The target is a Fur family transcriptional regulator from Novosphingobium.

Target sequence: MGAVKPRIRRSPQQNEALIMQALMQANGPLSAYDIARVASHESGVIVPGQVYRTLERLIQQRRVLRIEMLNAYLPRPQSGHLCLICTICHDVSFIEAPQLQACVTQVSAAYRFTPSSGMIETLCHCRACGEPTP

Starting minibinder: SVRDALFAKLREKLFSSLSDEGMERFGVTMESYEDDIEDAVDEFVDKSPEERERLVKQFILENKRALSGEDEEEEFKRELQ

A model of the two together, with the target as the first chain:
């Protein structure tokens, strides 16, 4: 480590900021690989292990949402209970569905399961990828 | 020092565990891992010897698995078909 000018090891918070910046600038969900490539290019190298561990913290902080069906990540939306995932382009929309969430919780409990705090994911076709044919 | 010894151990284990092909695919070198190893040392140095050994093993496995993450992503896409 040199004088006051040389780069110092990034703090965990700086890694979080790099990953959040990559996610906020993306046009959709990013895999951990995509995040690492984008973040490393702009601010120096961040290795895959650091990306995964940082994503885990951001998920625990409720700042990042993992889309399980895509193995990809987005900034966590302020609200929404349902993720609509396009099977063609992988676009994701978040829908307010508190009654659906409550129903899933009730049904799961009747079978002795406790749902995780994740969103409900469903595969579909978005408007852009849906057949426009009459 | 304990920190220096732990750093050297982690670096050696990573170097022997990570594939050159995987690192090239991801665009990293062993120098890229120095910050990650420093972070691990900061976390592990105050742990008991038994807990430290477990954490070292976990750290190596996490980094080894992370270099194969592209393969996991491709398998997931196949499952969606």
């Amino acid at each position: 480590m040199g004088a006051v000018k040389p780069r110092i090891r990034r703090s965990p918070q700086q890694n979080e900021a790099l990953i959040m910046q990559a996610l906020m600038q993306a046009n959709g969900p990013l895999s951990a690989y995509d995040i690492a490539r984008v973040a490393s290019h702009e601010s120096g190298v961040i290795v895959p292990g650091q990306v995964y561990r940082t994503l885990e913290r951001l998920i625990q902080q409720r700042r990042v949402l993992r889309i399980e069906m895509l193995n990809a990540y987005l900034p966590r939306p302020q609200s929404g209970h349902l993720c609509l995932i396009c099977t063609i382009c992988h676009d994701v929309s978040f829908i307010e569905a508190p009654q659906l969430q409550a129903c899933v919780t009730q049904v799961s409990a009747a079978y002795r399961f406790t749902p995780s705090s994740g969103m409900i994911e469903t595969l579909c076709h978005c408007r852009a990828c849906g057949e426009p044919t009459p | 020092s304990v920190r220096d010894a732990l750093f050297a151990k982690l670096r050696e284990k990573l170097f022997s565990s990570l594939s050159d092909e995987g690192m090239e695919r991801f665009g990293v070198t062993m120098e890229s891992y120095e910050d990650d190893i420093e972070d691990a040392v900061d976390e592990f140095v105050d742990k008991s010897p038994e807990e430290r050994e477990r954490l070292v093993k976990q750290f190596i496995l996490e980094n080894k698995r992370a270099l194969s993450g592209e393969d996991e992503e491709e398998e997931f896409k196949r499952e969606l078909q």

All structures and binding effects described here are computed predictions, not experimental findings.

Round 1 tests binder substitution D35L, and the prediction is a large impairment. D35, on helix 3, rests against target R9, whereas the leucine variant cannot be placed reliably. A hydrophobic side chain may be ill suited to this basic target loop. The starting design remains the current lead.

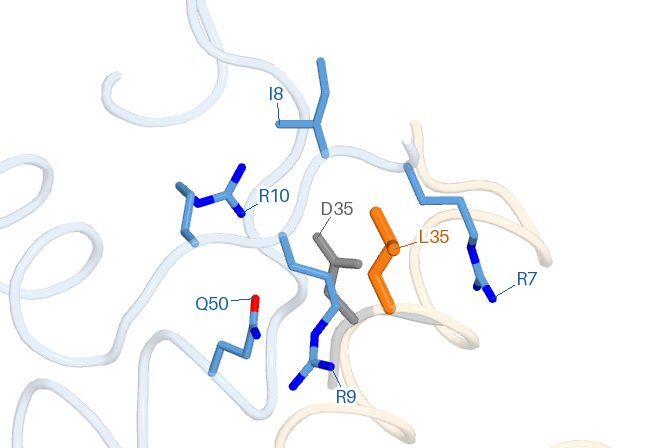
D35L beside target R7, I8, R9, R10 and Q50, with the old side chain gray, the new one orange and target residues blue. Throughout, dashed lines are the polar contacts of just the one model drawn; the text goes by what most predictions agree on, which may be fewer bonds.

In round 2, predicted binding after G69M is improved. Neither glycine nor methionine at this helix 4 position touches the target consistently, but binder E72 gains a hydrogen bond to target N71, and binder F76 meets target H90. Methionine favors helices more than glycine does, so it may act by steadying this segment. G69M is carried forward.

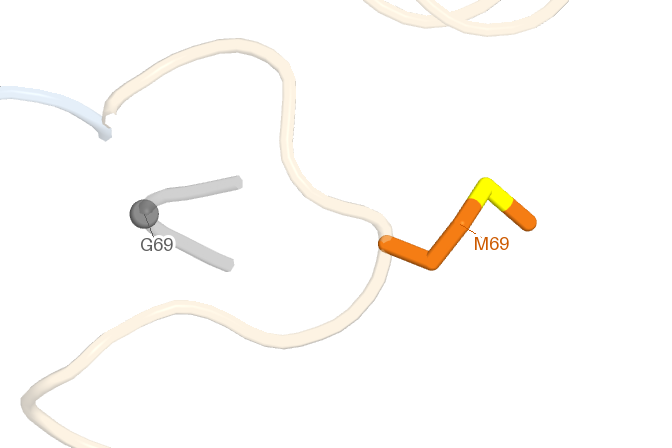
G69M, with the old binder laid onto the new pose and no target residue near enough to draw.

In a word, the prediction for F76W in round 3 is worse, and by a wide margin. F76 lies against target M69, L70 and H90, and tryptophan leaves no dependable binding arrangement. The larger ring may not fit there, and F76 stays.

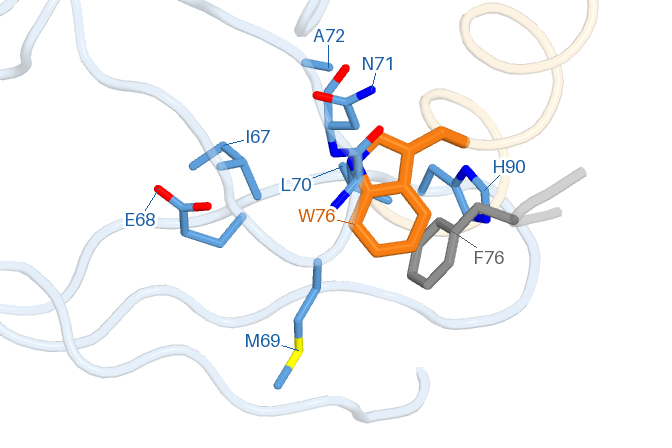
F76W on the earlier pose, with target residues I67 through A72 and H90.

Round 4 introduces Y33R in the binder, a large predicted setback. This helix 3 tyrosine contacts target V47, while the arginine variant has no well-defined position. A flexible, charged side chain is probably a poor replacement for a ring against valine. The current lead stands.

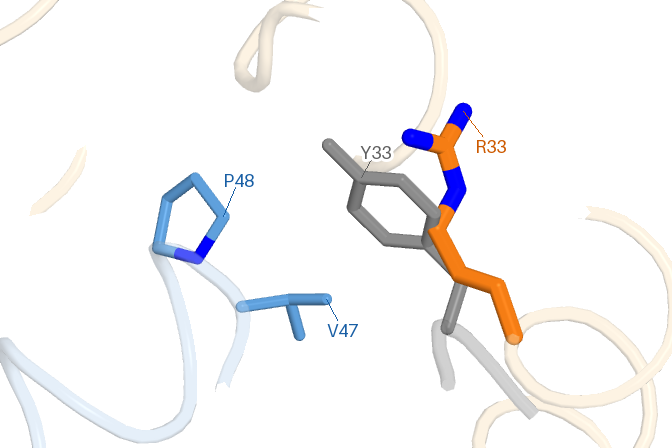
Binder Y33R on the earlier pose, near target V47 and P48.

After D36S and E43D in round 5, modelled binding is sharply reduced. Binder D36 touches target V47 and Q50 and forms a salt bridge with R53, whereas E43 has no regular partner. The variant cannot be placed with confidence and is dropped. Loss of the D36 bridge is a plausible cause, although neither substitution is tested alone.

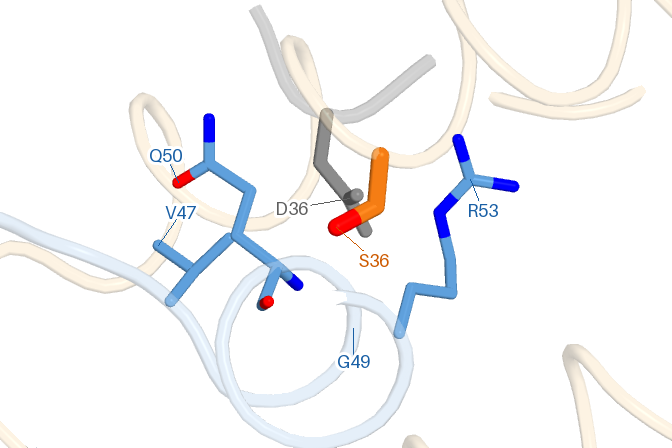
D36S on the earlier pose, with target V47, G49, Q50 and R53.

For E62F in round 6, the computed verdict is worse. E62, on helix 4, only grazes target R53, and phenylalanine instead meets target Y52. The binder shifts, losing the contacts of its E72 and F76 with target N71 and H90. These losses may outweigh both the new aromatic contact and the separation of binder E73 from the like-charged target D34. E62 is retained.

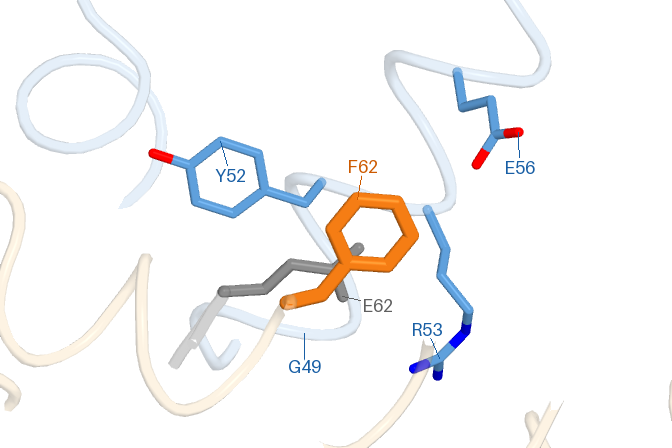
E62F beside target G49, Y52, R53 and E56.

Round 7 pairs A40L with R65E, for a predicted impairment. Neither position, on helices 3 and 4 respectively, has a steady target contact before or after. Elsewhere, binder V28, E72 and F76 lose their contacts with target V45, N71 and H90. The contacts do not reveal why, or which substitution is responsible, and both are discarded.

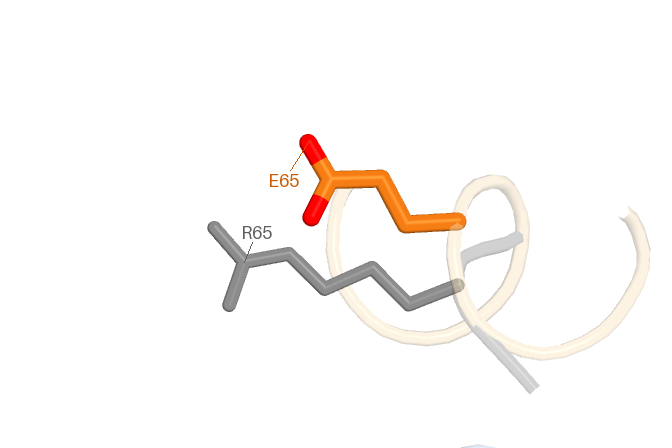
R65E, with the old binder laid onto the new pose and no target residue within drawing range.

In round 8, expected binding after binder Y33H is greatly reduced. Tyrosine lies against target V47, but histidine yields no reliable placement. Together with the arginine result, this suggests a need for tyrosine's larger, more hydrophobic ring, which the current lead keeps.

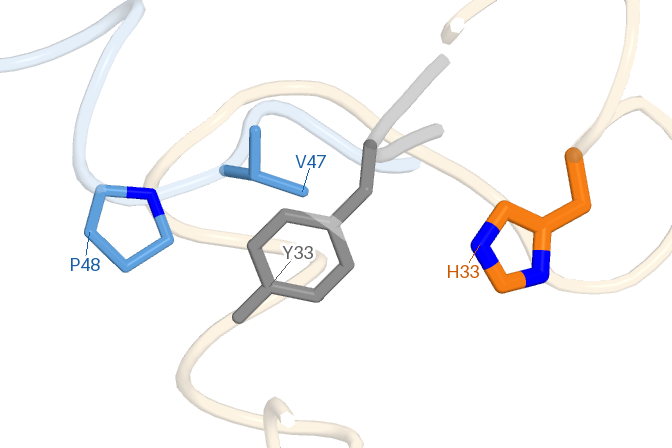
Binder Y33H on the earlier pose, near target V47 and P48.

Summed up in a word, the prediction for E70F in round 9 is better. The helix 4 glutamate has no lasting target contact, whereas phenylalanine nestles among target A32, Y33, A36, P48 and Y52. Covering this largely nonpolar patch probably explains the gain. The binder shifts, and its E73 gains hydrogen bonds to the backbone of target A32 and Y33. Binder F26 leaves target A36 and P48, and binder V28 leaves target V45. E70F joins G69M in the current lead.

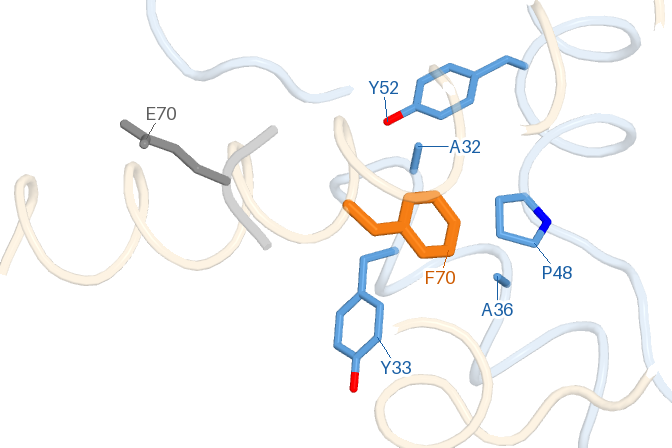
E70F among target A32, Y33, A36, P48 and Y52, with the old binder laid onto the new pose.

Round 10 tests D42T, a large computed impairment. D42, on helix 3, forms a salt bridge with target R9, and the threonine variant has no trustworthy bound position. The neutral, branched side chain cannot supply that charge pairing and may also suit the helix poorly. D42 stays.

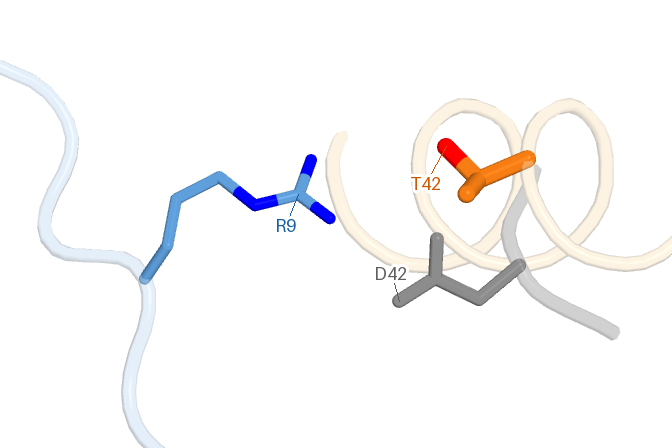
D42T beside target R9.

Predicted binding after E73M in round 11 is essentially unchanged. E73 hydrogen-bonds to target Y52 and the backbone of A32 and Y33, while methionine simply leans on target Y33. Binder F26 gains contacts with target R37 and P48, and binder E38 loses its salt bridge to target R9. Gains and losses may cancel, and the substitution is not adopted.

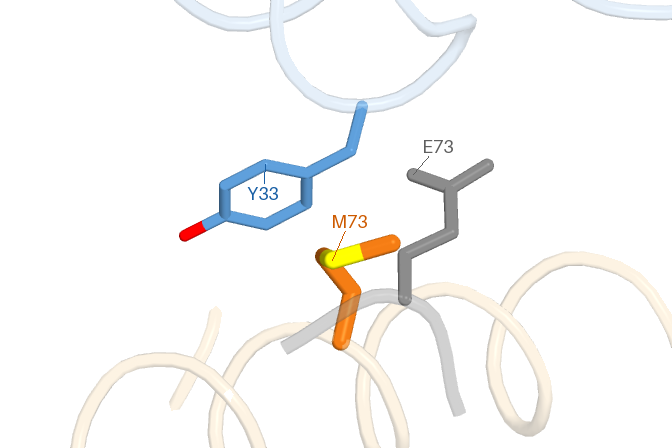
E73M beside target Y33, with the old binder laid onto the new pose.

The modelled verdict on E38D in round 12 is much worse. E38, on helix 3, lies along target R9 and forms a salt bridge with it, but the aspartate variant cannot be positioned reliably. Because the charge is preserved, shorter reach or weaker helix preference may be responsible. The current lead is kept.

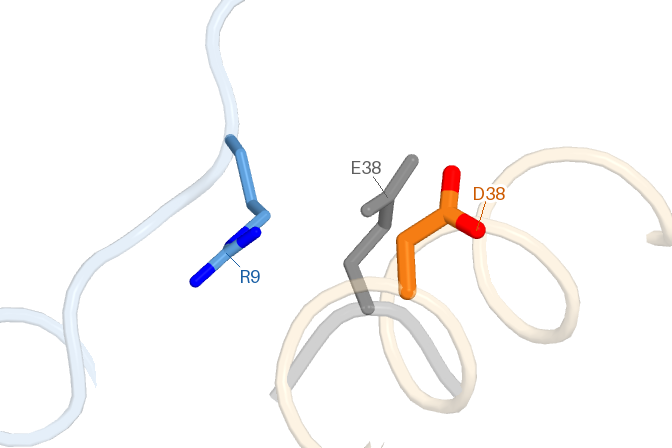
E38D on the earlier pose, beside target R9.

Round 13 tests E38Q, a predicted wash. Glutamine gives up the salt bridge but stays against target R9, with a backbone hydrogen bond between the two residues. Side-chain length or helix preference therefore seems to matter more here than charge. E38 remains in the current lead.

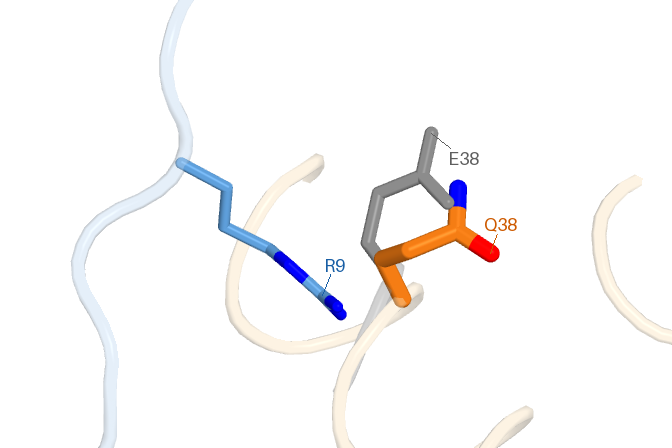
E38Q beside target R9.

After D35G in round 14, computed binding is greatly reduced. D35 now forms a salt bridge with target R7 as well as touching R9, and glycine leaves the binder without a convincing placement. Removing the side chain may both cost these contacts and loosen helix 3, and D35 is retained.

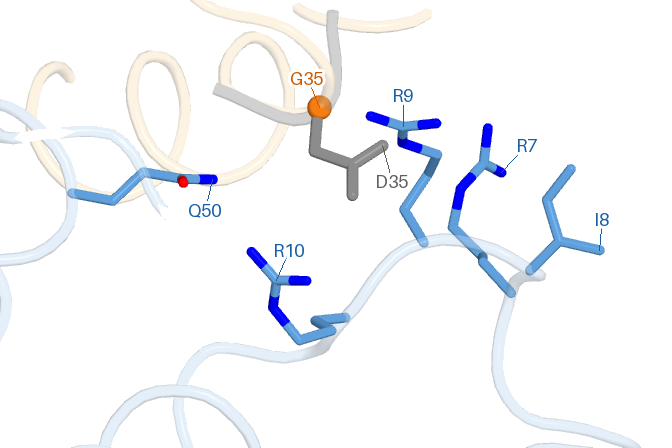
D35G beside target R7, I8, R9, R10 and Q50.

In a word, the prediction for N63D with E74Y in round 15 is better. On helix 4, N63 only brushes target V47, G49 and R53, whereas aspartate forms a salt bridge with R53. Tyrosine at 74 keeps the contact with target Y33 and removes a negative charge near target D34. Binder F26 gains contacts with target A36, R37 and P48, although binder E38 loses its bridge to target R9. Both substitutions plausibly improve the charge match, but their contributions cannot be separated. Both are carried forward.

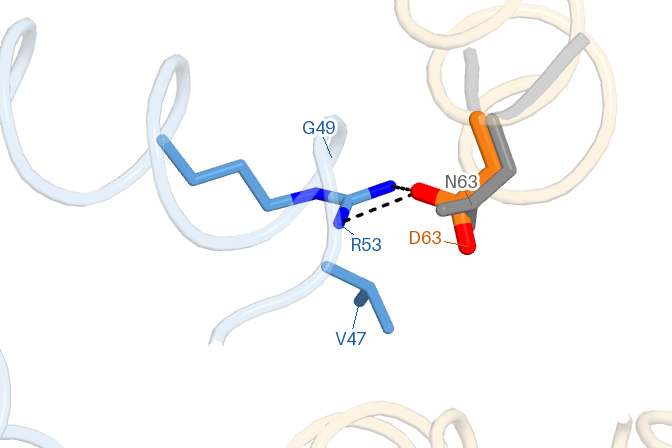
N63D beside target V47, G49 and R53.

Round 16 introduces D35N, with little predicted effect. Asparagine loses the salt bridge to target R7 but keeps a hydrogen bond to the backbone of target R10 and adds one to Q50. Binder E38 also regains its bridge to target R9. Alongside leucine and glycine, this suggests that position 35 needs a hydrogen-bonding side chain more than a charge. The current lead is unchanged.

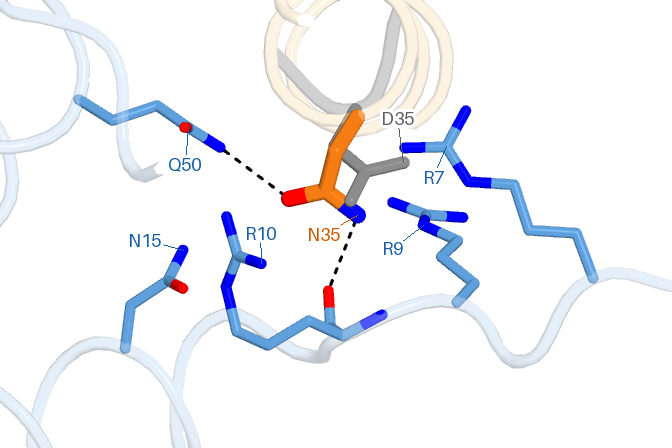
D35N beside target R7, R9, R10, N15 and Q50.

In round 17, predicted binding after E38D with E73M is sharply reduced. Aspartate keeps the contact with target R9 and even adds a salt bridge. Methionine still touches target S31 and Y33, but lacks both E73's hydrogen bond to S31 and its like charge near D34. Binder F26 loses target A36, R37 and P48. The earlier single substitutions cast suspicion on E38D, but they were made on a different lead, and the local contacts do not explain so large a drop. Neither is kept.

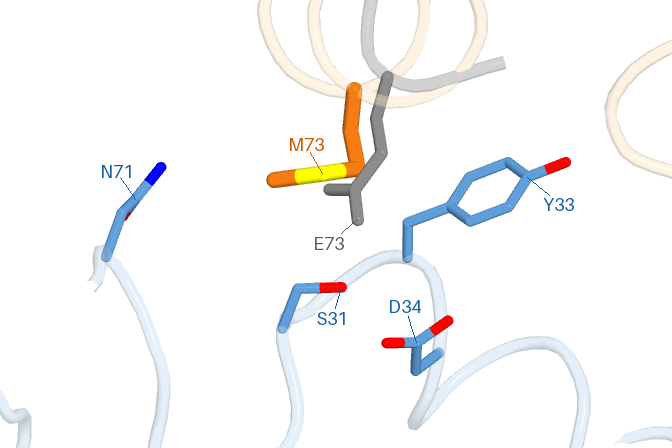
E73M beside target S31, Y33, D34 and N71.

The best design is the one from round 15, carrying N63D, G69M, E70F and E74Y. It is predicted to bind far better than the start, with a confidently modelled interface.

Final sequence: SVRDALFAKLREKLFSSLSDEGMERFGVTMESYEDDIEDAVDEFVDKSPEERERLVKQFILEDKRALSMFDEEYEFKRELQ

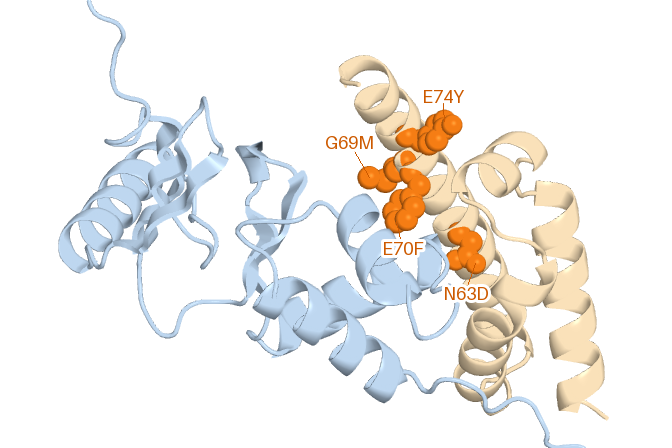
The whole final complex, with the target pale blue, the binder pale orange and side chains that differ from the start as orange spheres.

The predictions favor a binder that meets the target's arginines with acidic side chains. Binder D35 pairs with target R7, binder D39 and D42 with target R9, and binder D36, E62 and D63 with target R53. Charge is not essential everywhere: position 35 accepts aspartate or asparagine, and position 38 accepts glutamate or glutamine.

They also favor aromatic cover for the target's nonpolar surface. Binder F70 sits in the patch formed by target A32, Y33, A36, P48, V51 and Y52, flanked by binder F26, A66, M69 and Y74, while binder Y33 covers target V47. Binder position 73 tolerates methionine as a single substitution, without benefit.

The predictions argue against leucine or glycine at binder position 35, arginine or histidine at 33, aspartate at 38, threonine at 42, phenylalanine at 62 and tryptophan at 76. D36S with E43D and A40L with R65E are disfavored as pairs.